The target was riboflavin kinase.

Target sequence: MKSLPYFCRGEVVRGFGRGSKELGIPTANFSEEVVDSFPSDISTGIYYGWASVGNGDVHKMVASIGWNPYYKNVKKSVETHIIHTFAGDFYGEILSIIIVGYIRPEKNFSSLDALIAAIQDDIEEAKKKLDLPEHQKLKEDNFFHTTTVTNIVNGH

Starting binder sequence: PFTERDLRAPRNFLMERLRSGREISIRLVYDVLDYMYSKAEGNPRLERKAKEITREFKEALRRR

Here is the predicted structure of the unmutated complex.
Amino acid sequence: MKSLPYFCRGEVVRGFGRGSKELGIPTANFSEEVVDSFPSDISTGIYYGWASVGNGDVHKMVASIGWNPYYKNVKKSVETHIIHTFAGDFYGEILSIIIVGYIRPEKNFSSLDALIAAIQDDIEEAKKKLDLPEHQKLKEDNFFHTTTVTNIVNGH
Amino acid sequence: PFTERDLRAPRNFLMERLRSGREISIRLVYDVLDYMYSKAEGNPRLERKAKEITREFKEALRRR
């Protein structure tokens, strides 16, 4: 995808991510407005990359980009699972991500065990890809170390 | 205001998807759960009911 790596920053909004947390895979979501500004060549699917919350450390992440089929108005969402255990929720904090590469299309699941296994495989793929030297450079990108509240950087 | 009765529609939606026997879109499940929890926010009784529905769904999905 020509738009990757994609640099994105925004507040973690309430009203999303609680369902995934209750199923054991906590996620953080951007506002609809932030997601609407994503490049059109970033298709739906599962992605790997880097993430930080506020002024915190940079962690590996898996992001799901897709359409929300329950709502009457079809809306794209980006659901970011940061591969790190936080002490609590971080709604209202600034989430900064770099989407580095594509893993797979979204898929449906027949059981909870199948879902968990697929997510574990995605996490392992993300860890492997992000350990490559070319991707490690993005972990150290100044994007994560600039003024987070007043600067929004798209399409680095 | 949102009440416990209003949780019946999202619960029934989830359980109907399970009864179908077909593969389930996790994104759809997240959206339904997020709807319930957003409406229950700030109300301990509704939060408890939403958690009960979540547990019921997880147990049913595990049995498949």

All structures, and every verdict on whether binding rose, fell or held, were computed rather than measured.

## Design 1: I24F and Y30F

I24F and Y30F in the binder were predicted to leave binding about as it was. Loop residue 24 kept its main-chain hydrogen bond to target F109, and the ring at 30, in helix 2, still lay against target G19, S20 and L23 without its hydroxyl. The starting sequence remained the template.

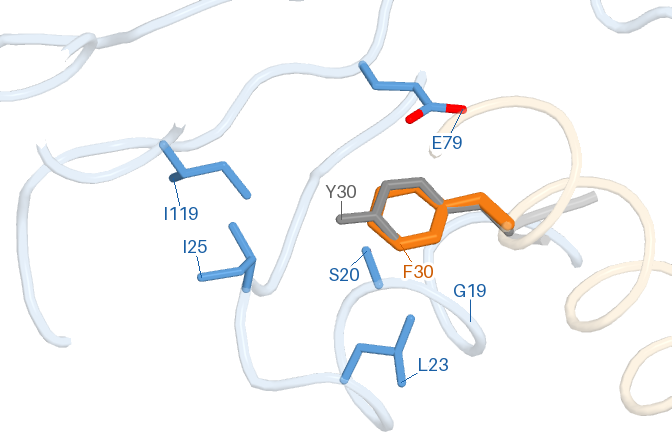
Y30F near target G19, S20 and L23, with the old side chain gray, the new one orange and target residues blue. Only one of the repeated predictions is pictured each time, with dashes for its possible hydrogen bonds; the discussion ignores those that don't recur across predictions.

## Design 2: E23G and V32M

With E23G and V32M, predicted affinity stayed roughly where it was. Binder E23 had rested along target N108, F109 and S110, whereas glycine only grazed N108 and F109. In helix 2, methionine met target Y70 as valine had. Neither substitution was kept.

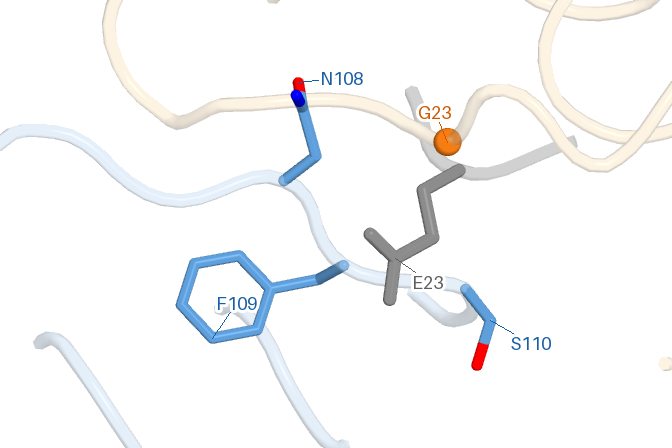
E23G beside target N108, F109 and S110.

## Design 3: R27H

Swapping in R27H gave a far stronger predicted binder, which became the template. Histidine, in helix 2, gave up arginine's salt bridges to target E79 and E106, but kept the hydrogen bonds to target S64, N68 and S77 and added one to the G66 backbone. This site seemed to reward a compact polar ring more than a long, charged side chain.

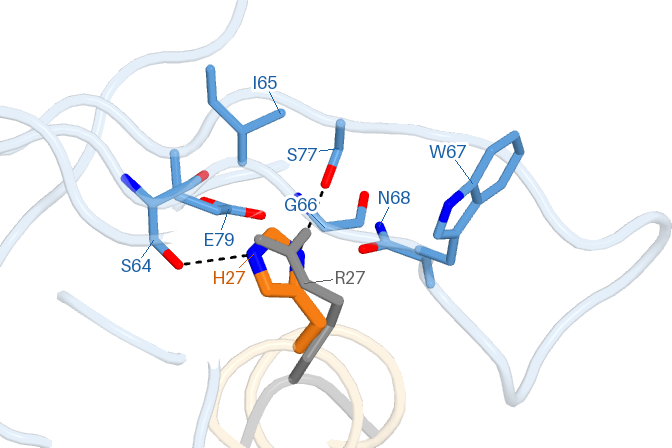
R27H among target S64, G66, N68, S77 and E79.

## Design 4: H27L and R62Y

H27L and R62Y were predicted to weaken binding greatly, and the binder could not be placed reliably. Leucine's side chain could not supply histidine's hydrogen bonds, and tyrosine, in helix 3, lacked the charge that had paired with target D113. Either loss could have been responsible.

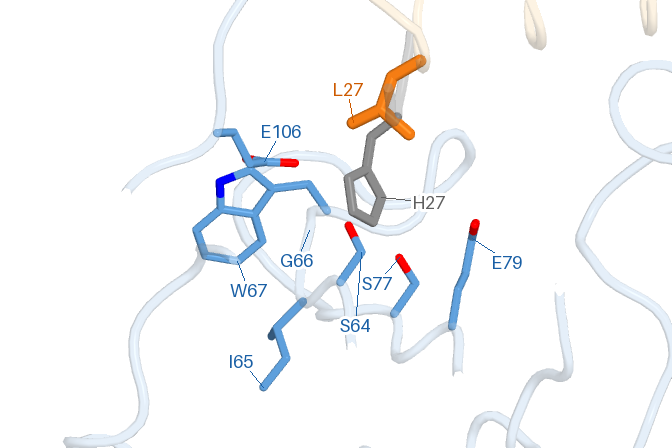
H27L near target S64, G66 and S77.

## Design 5: D34V

With D34V, computed affinity fell steeply, leaving no trustworthy bound arrangement. Binder D34, in helix 2, had touched target F16 and hydrogen-bonded to the backbone of G17, R18 and G19. Such glycine-rich loops often cradle an anion with their amides, and valine presumably offered this one nothing to hold.

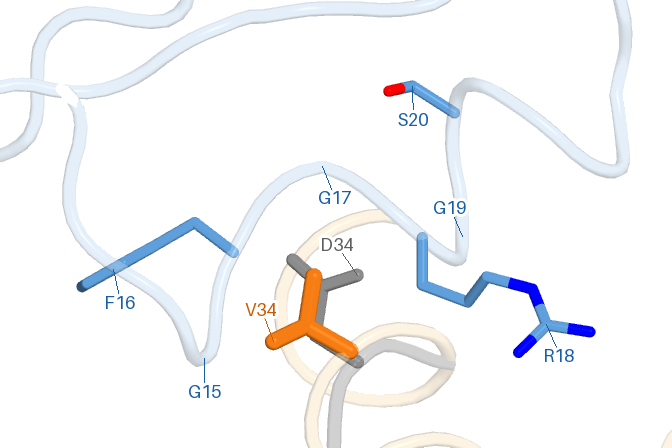
D34V laid onto the template's pose, beside target F16, G17, R18 and G19.

## Design 6: Y37Q

Putting in Y37Q produced a much weaker predicted binder. Glutamine, in helix 2, still touched target R18 and E22, although the salt bridge to R18 passed from binder E47 to E41, and binder L33 left target L23. The broad ring may have supported these long target side chains better, but the contacts hardly explained so large a drop.

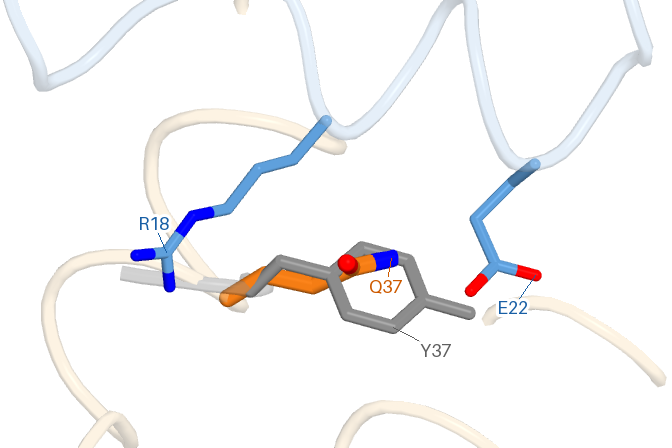
Y37Q against target R18 and E22.

## Design 7: I24F and R55E

I24F and R55E were predicted to strengthen binding, and both entered the template. Binder F24 kept the main-chain bond to target F109 but lost isoleucine's packing against F109 and L115. In helix 3, R55 had lacked a steady partner, while E55 sat near the like-charged target E22. Binder K51, however, now formed a salt bridge with E22, perhaps outweighing that repulsion. Neither substitution was tested alone.

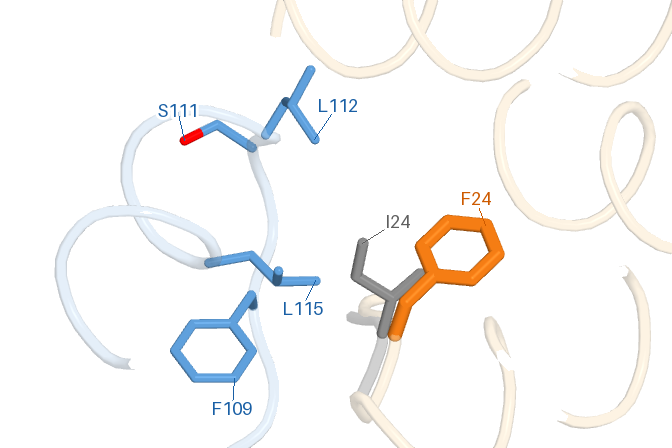
I24F near target F109, S111, L112 and L115.

## Design 8: Y35L

With Y35L, modelled affinity fell. The tyrosine in helix 2 had spanned target Y70 and Y71, whereas leucine reached only Y70, and binder H27 lost its hydrogen bond to target N68. An aromatic ring probably covered this tyrosine patch better.

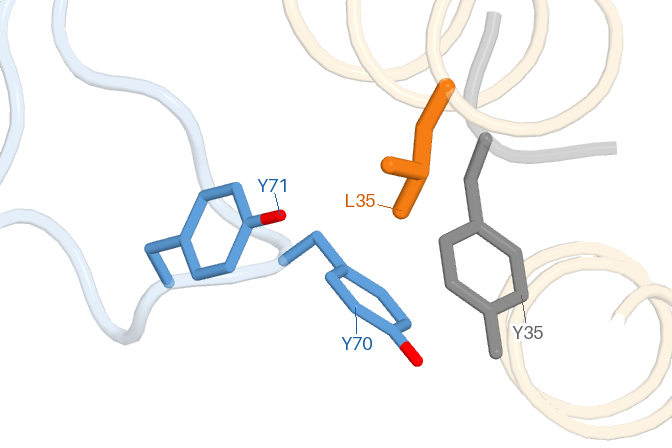
Y35L beside target Y70 and Y71.

## Design 9: D34E

Introducing D34E left the binder far weaker in the prediction. Glutamate preserved the charge but lost the backbone hydrogen bonds to target G17, R18 and G19, leaning on target R14 instead. Taken with the valine result, this suggested that the loop needed a carboxylate at just aspartate's reach.

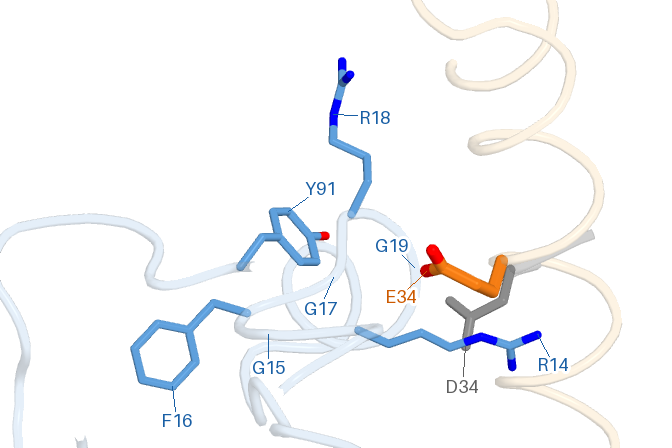
D34E by target R14, G17, R18 and G19.

## Design 10: Y37R

Y37R was predicted to weaken binding severely, and no dependable complex emerged. Arginine might have paired with target E22, but would also have brought positive charge toward target R18. Since neutral glutamine had fared badly too, loss of the aromatic ring was the simpler inference.

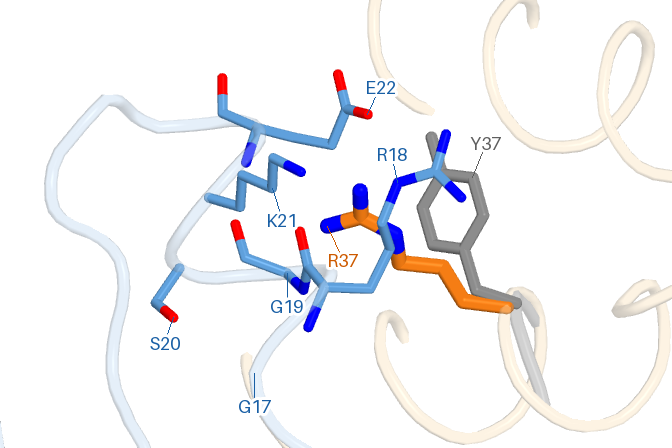
Y37R laid onto the template's pose, near target R18 and E22.

## Design 11: E23S and K58R

With E23S and K58R, predicted affinity declined. Serine traded glutamate's contact along target N108, F109 and S110 for a hydrogen bond to N108. In helix 3, arginine stayed against target L23 but lost lysine's bond to the target E22 backbone, and binder K51 lost its salt bridge to E22. The effects could not be separated.

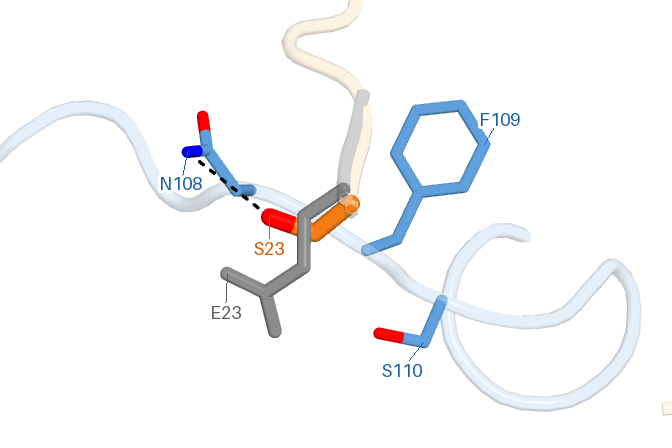
E23S beside target N108, F109 and S110.

## Design 12: L28E

Swapping in L28E made a weaker predicted binder. Both side chains, in helix 2, lay against target P69, so the contacts gave no direct explanation. Placing a carboxylate against the nonpolar proline ring probably cost hydration with no compensating partner.

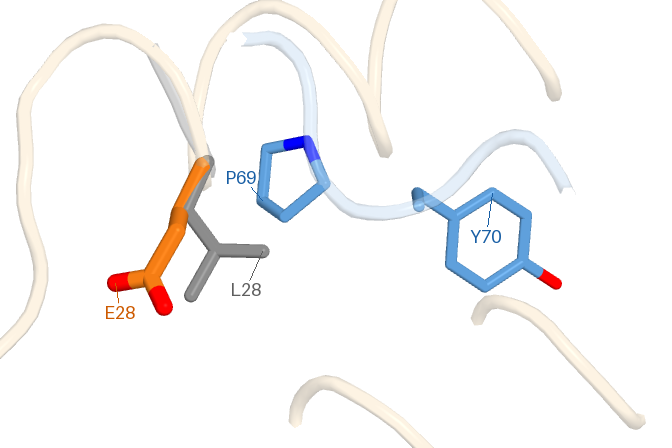
L28E near target P69 and Y70.

## Design 13: D31L

D31L was computed to weaken binding sharply. The aspartate in helix 2 had nestled against target N68, Y70 and Y71 and hydrogen-bonded to the Y70 backbone. Leucine touched only N68 and P69, and binder H27 lost its bond to N68. New bonds from binder S25 to target E106 and N108 apparently could not repay the damage to this polar network.

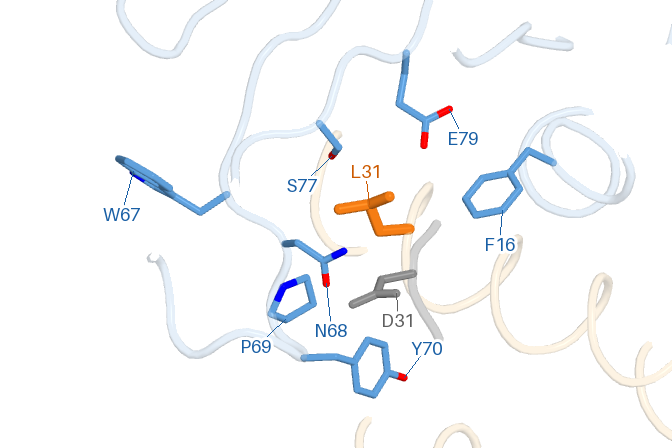
D31L among target N68, P69 and Y70.

## Design 14: L28E and R62Q

With L28E and R62Q, expected affinity dropped a long way. Binder E28 again met target P69, while Q62 only brushed target L112 and D113, where arginine had rested against L112. The loss exceeded that from L28E alone, suggesting that R62 contributed, at least in this background.

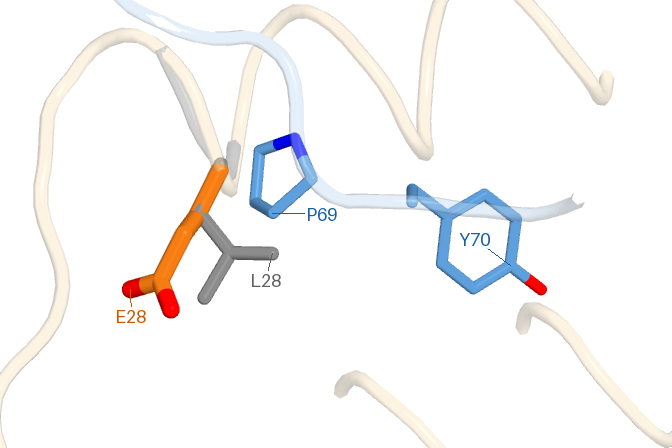
L28E beside target P69 and Y70.

## Design 15: P1G and L61F

Bringing in P1G and L61F yielded a stronger predicted binder, the new template. Position 1 had no steady target contact before or after. In helix 3, F61 kept leucine's contacts with target S111 and L112 and extended to F109 and S110. Binder Y37 also gained a hydrogen bond to target E22, and binder R62 a salt bridge to target D113. The ring's wider coverage was a plausible cause, though it was not isolated from P1G.

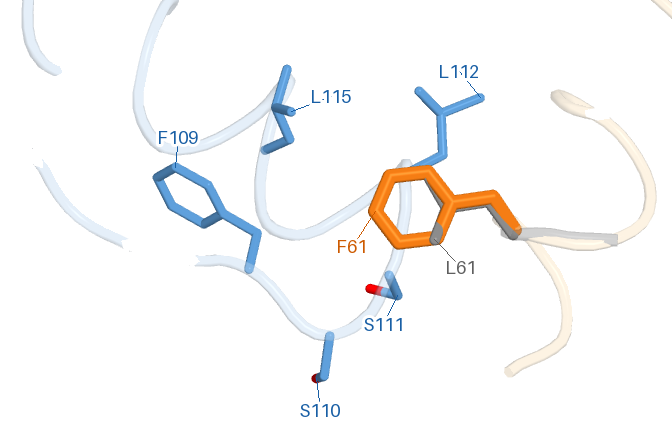
L61F against target F109, S110, S111 and L112.

## Design 16: F24A and E47K

F24A and E47K were predicted to weaken binding greatly. Alanine retained the main-chain bond to target F109, but binder I26 lost contact with that residue. In helix 3, lysine abolished the salt bridge to target R18, and the one between binder E41 and target R14 also disappeared. Lost bulk, reversed charge or both could have been to blame.

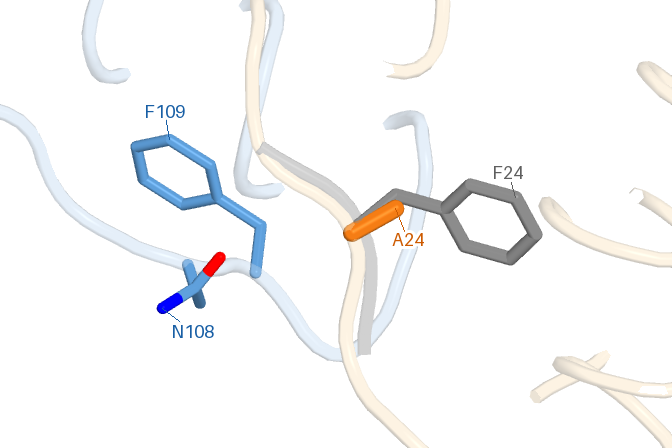
F24A near target N108 and F109.

## Design 17: F61N

With F61N, modelled affinity fell steeply. Asparagine touched target L112 and hydrogen-bonded to its backbone, but gave up F109, S110 and S111. Binder F24 picked up contacts with target S110, S111 and L112 without rescuing the design. Position 61 appeared to need hydrophobic bulk, which leucine and phenylalanine had both supplied.

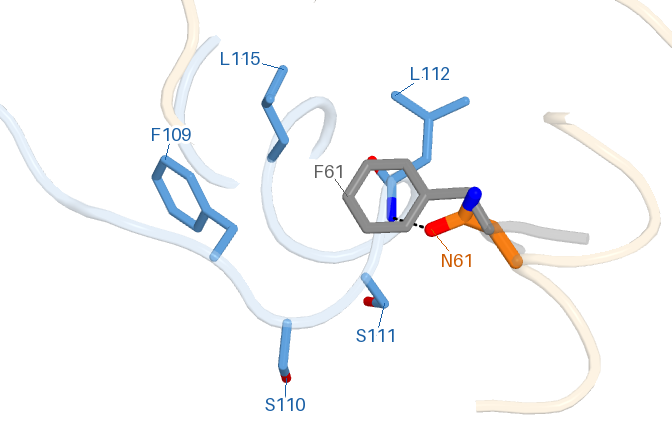
F61N beside target F109, S110, S111 and L112.

## Design 18: H27N and D34Y

Swapping in H27N and D34Y gave a far weaker predicted binder that sat differently on the target. Asparagine kept hydrogen bonds to target S64 and S77 but not to G66 or N68. Tyrosine lost aspartate's grip on the glycine-rich loop and merely skimmed target V13 and R14. The other substitutions at 34 suggested that D34Y could have sufficed, leaving the effect of H27N unresolved.

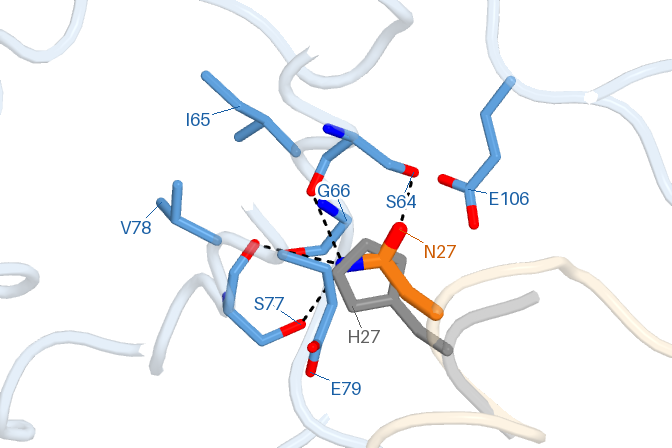
H27N among target S64, G66 and S77.

## What the predictions favored

The best overall was design 15, which carried P1G, I24F, R27H, R55E and L61F. It was predicted to bind far better than the start, with a confidently modelled interface.

Final binder sequence: GFTERDLRAPRNFLMERLRSGREFSIHLVYDVLDYMYSKAEGNPRLERKAKEITEEFKEAFRRR

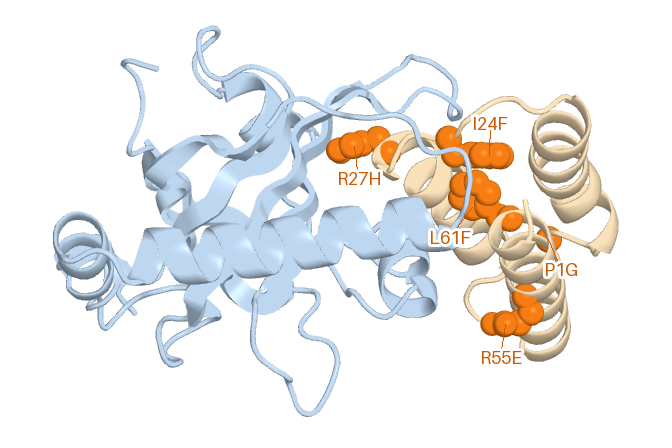
The final complex, with the target pale blue, the binder pale orange and side chains that differ from the start as orange spheres.

The predictions favored closely fitted polar side chains on binder helix 2: histidine at 27 for target S64, G66, N68 and S77, aspartate at 31 for the target Y70 backbone, and aspartate at 34 for the backbone of target G17 to G19. Around these they preferred leucine at 28 against target P69, tyrosine at 35 across target Y70 and Y71, and tyrosine at 37 against target R18 and E22. On helix 3 they favored a large hydrophobic residue at 61 for target F109 to L112, and probably arginine at 62. Support for binder F24, E47, E55 and K58 came only from paired substitutions, as did the apparent tolerance of G23, F30 and M32.

The changes to avoid, by these predictions, were replacing the polar anchors with nonpolar residues, lengthening the side chain at 34 even by a methylene, removing the rings at 35 or 37, and putting a carboxylate at 28 or a small polar residue at 61.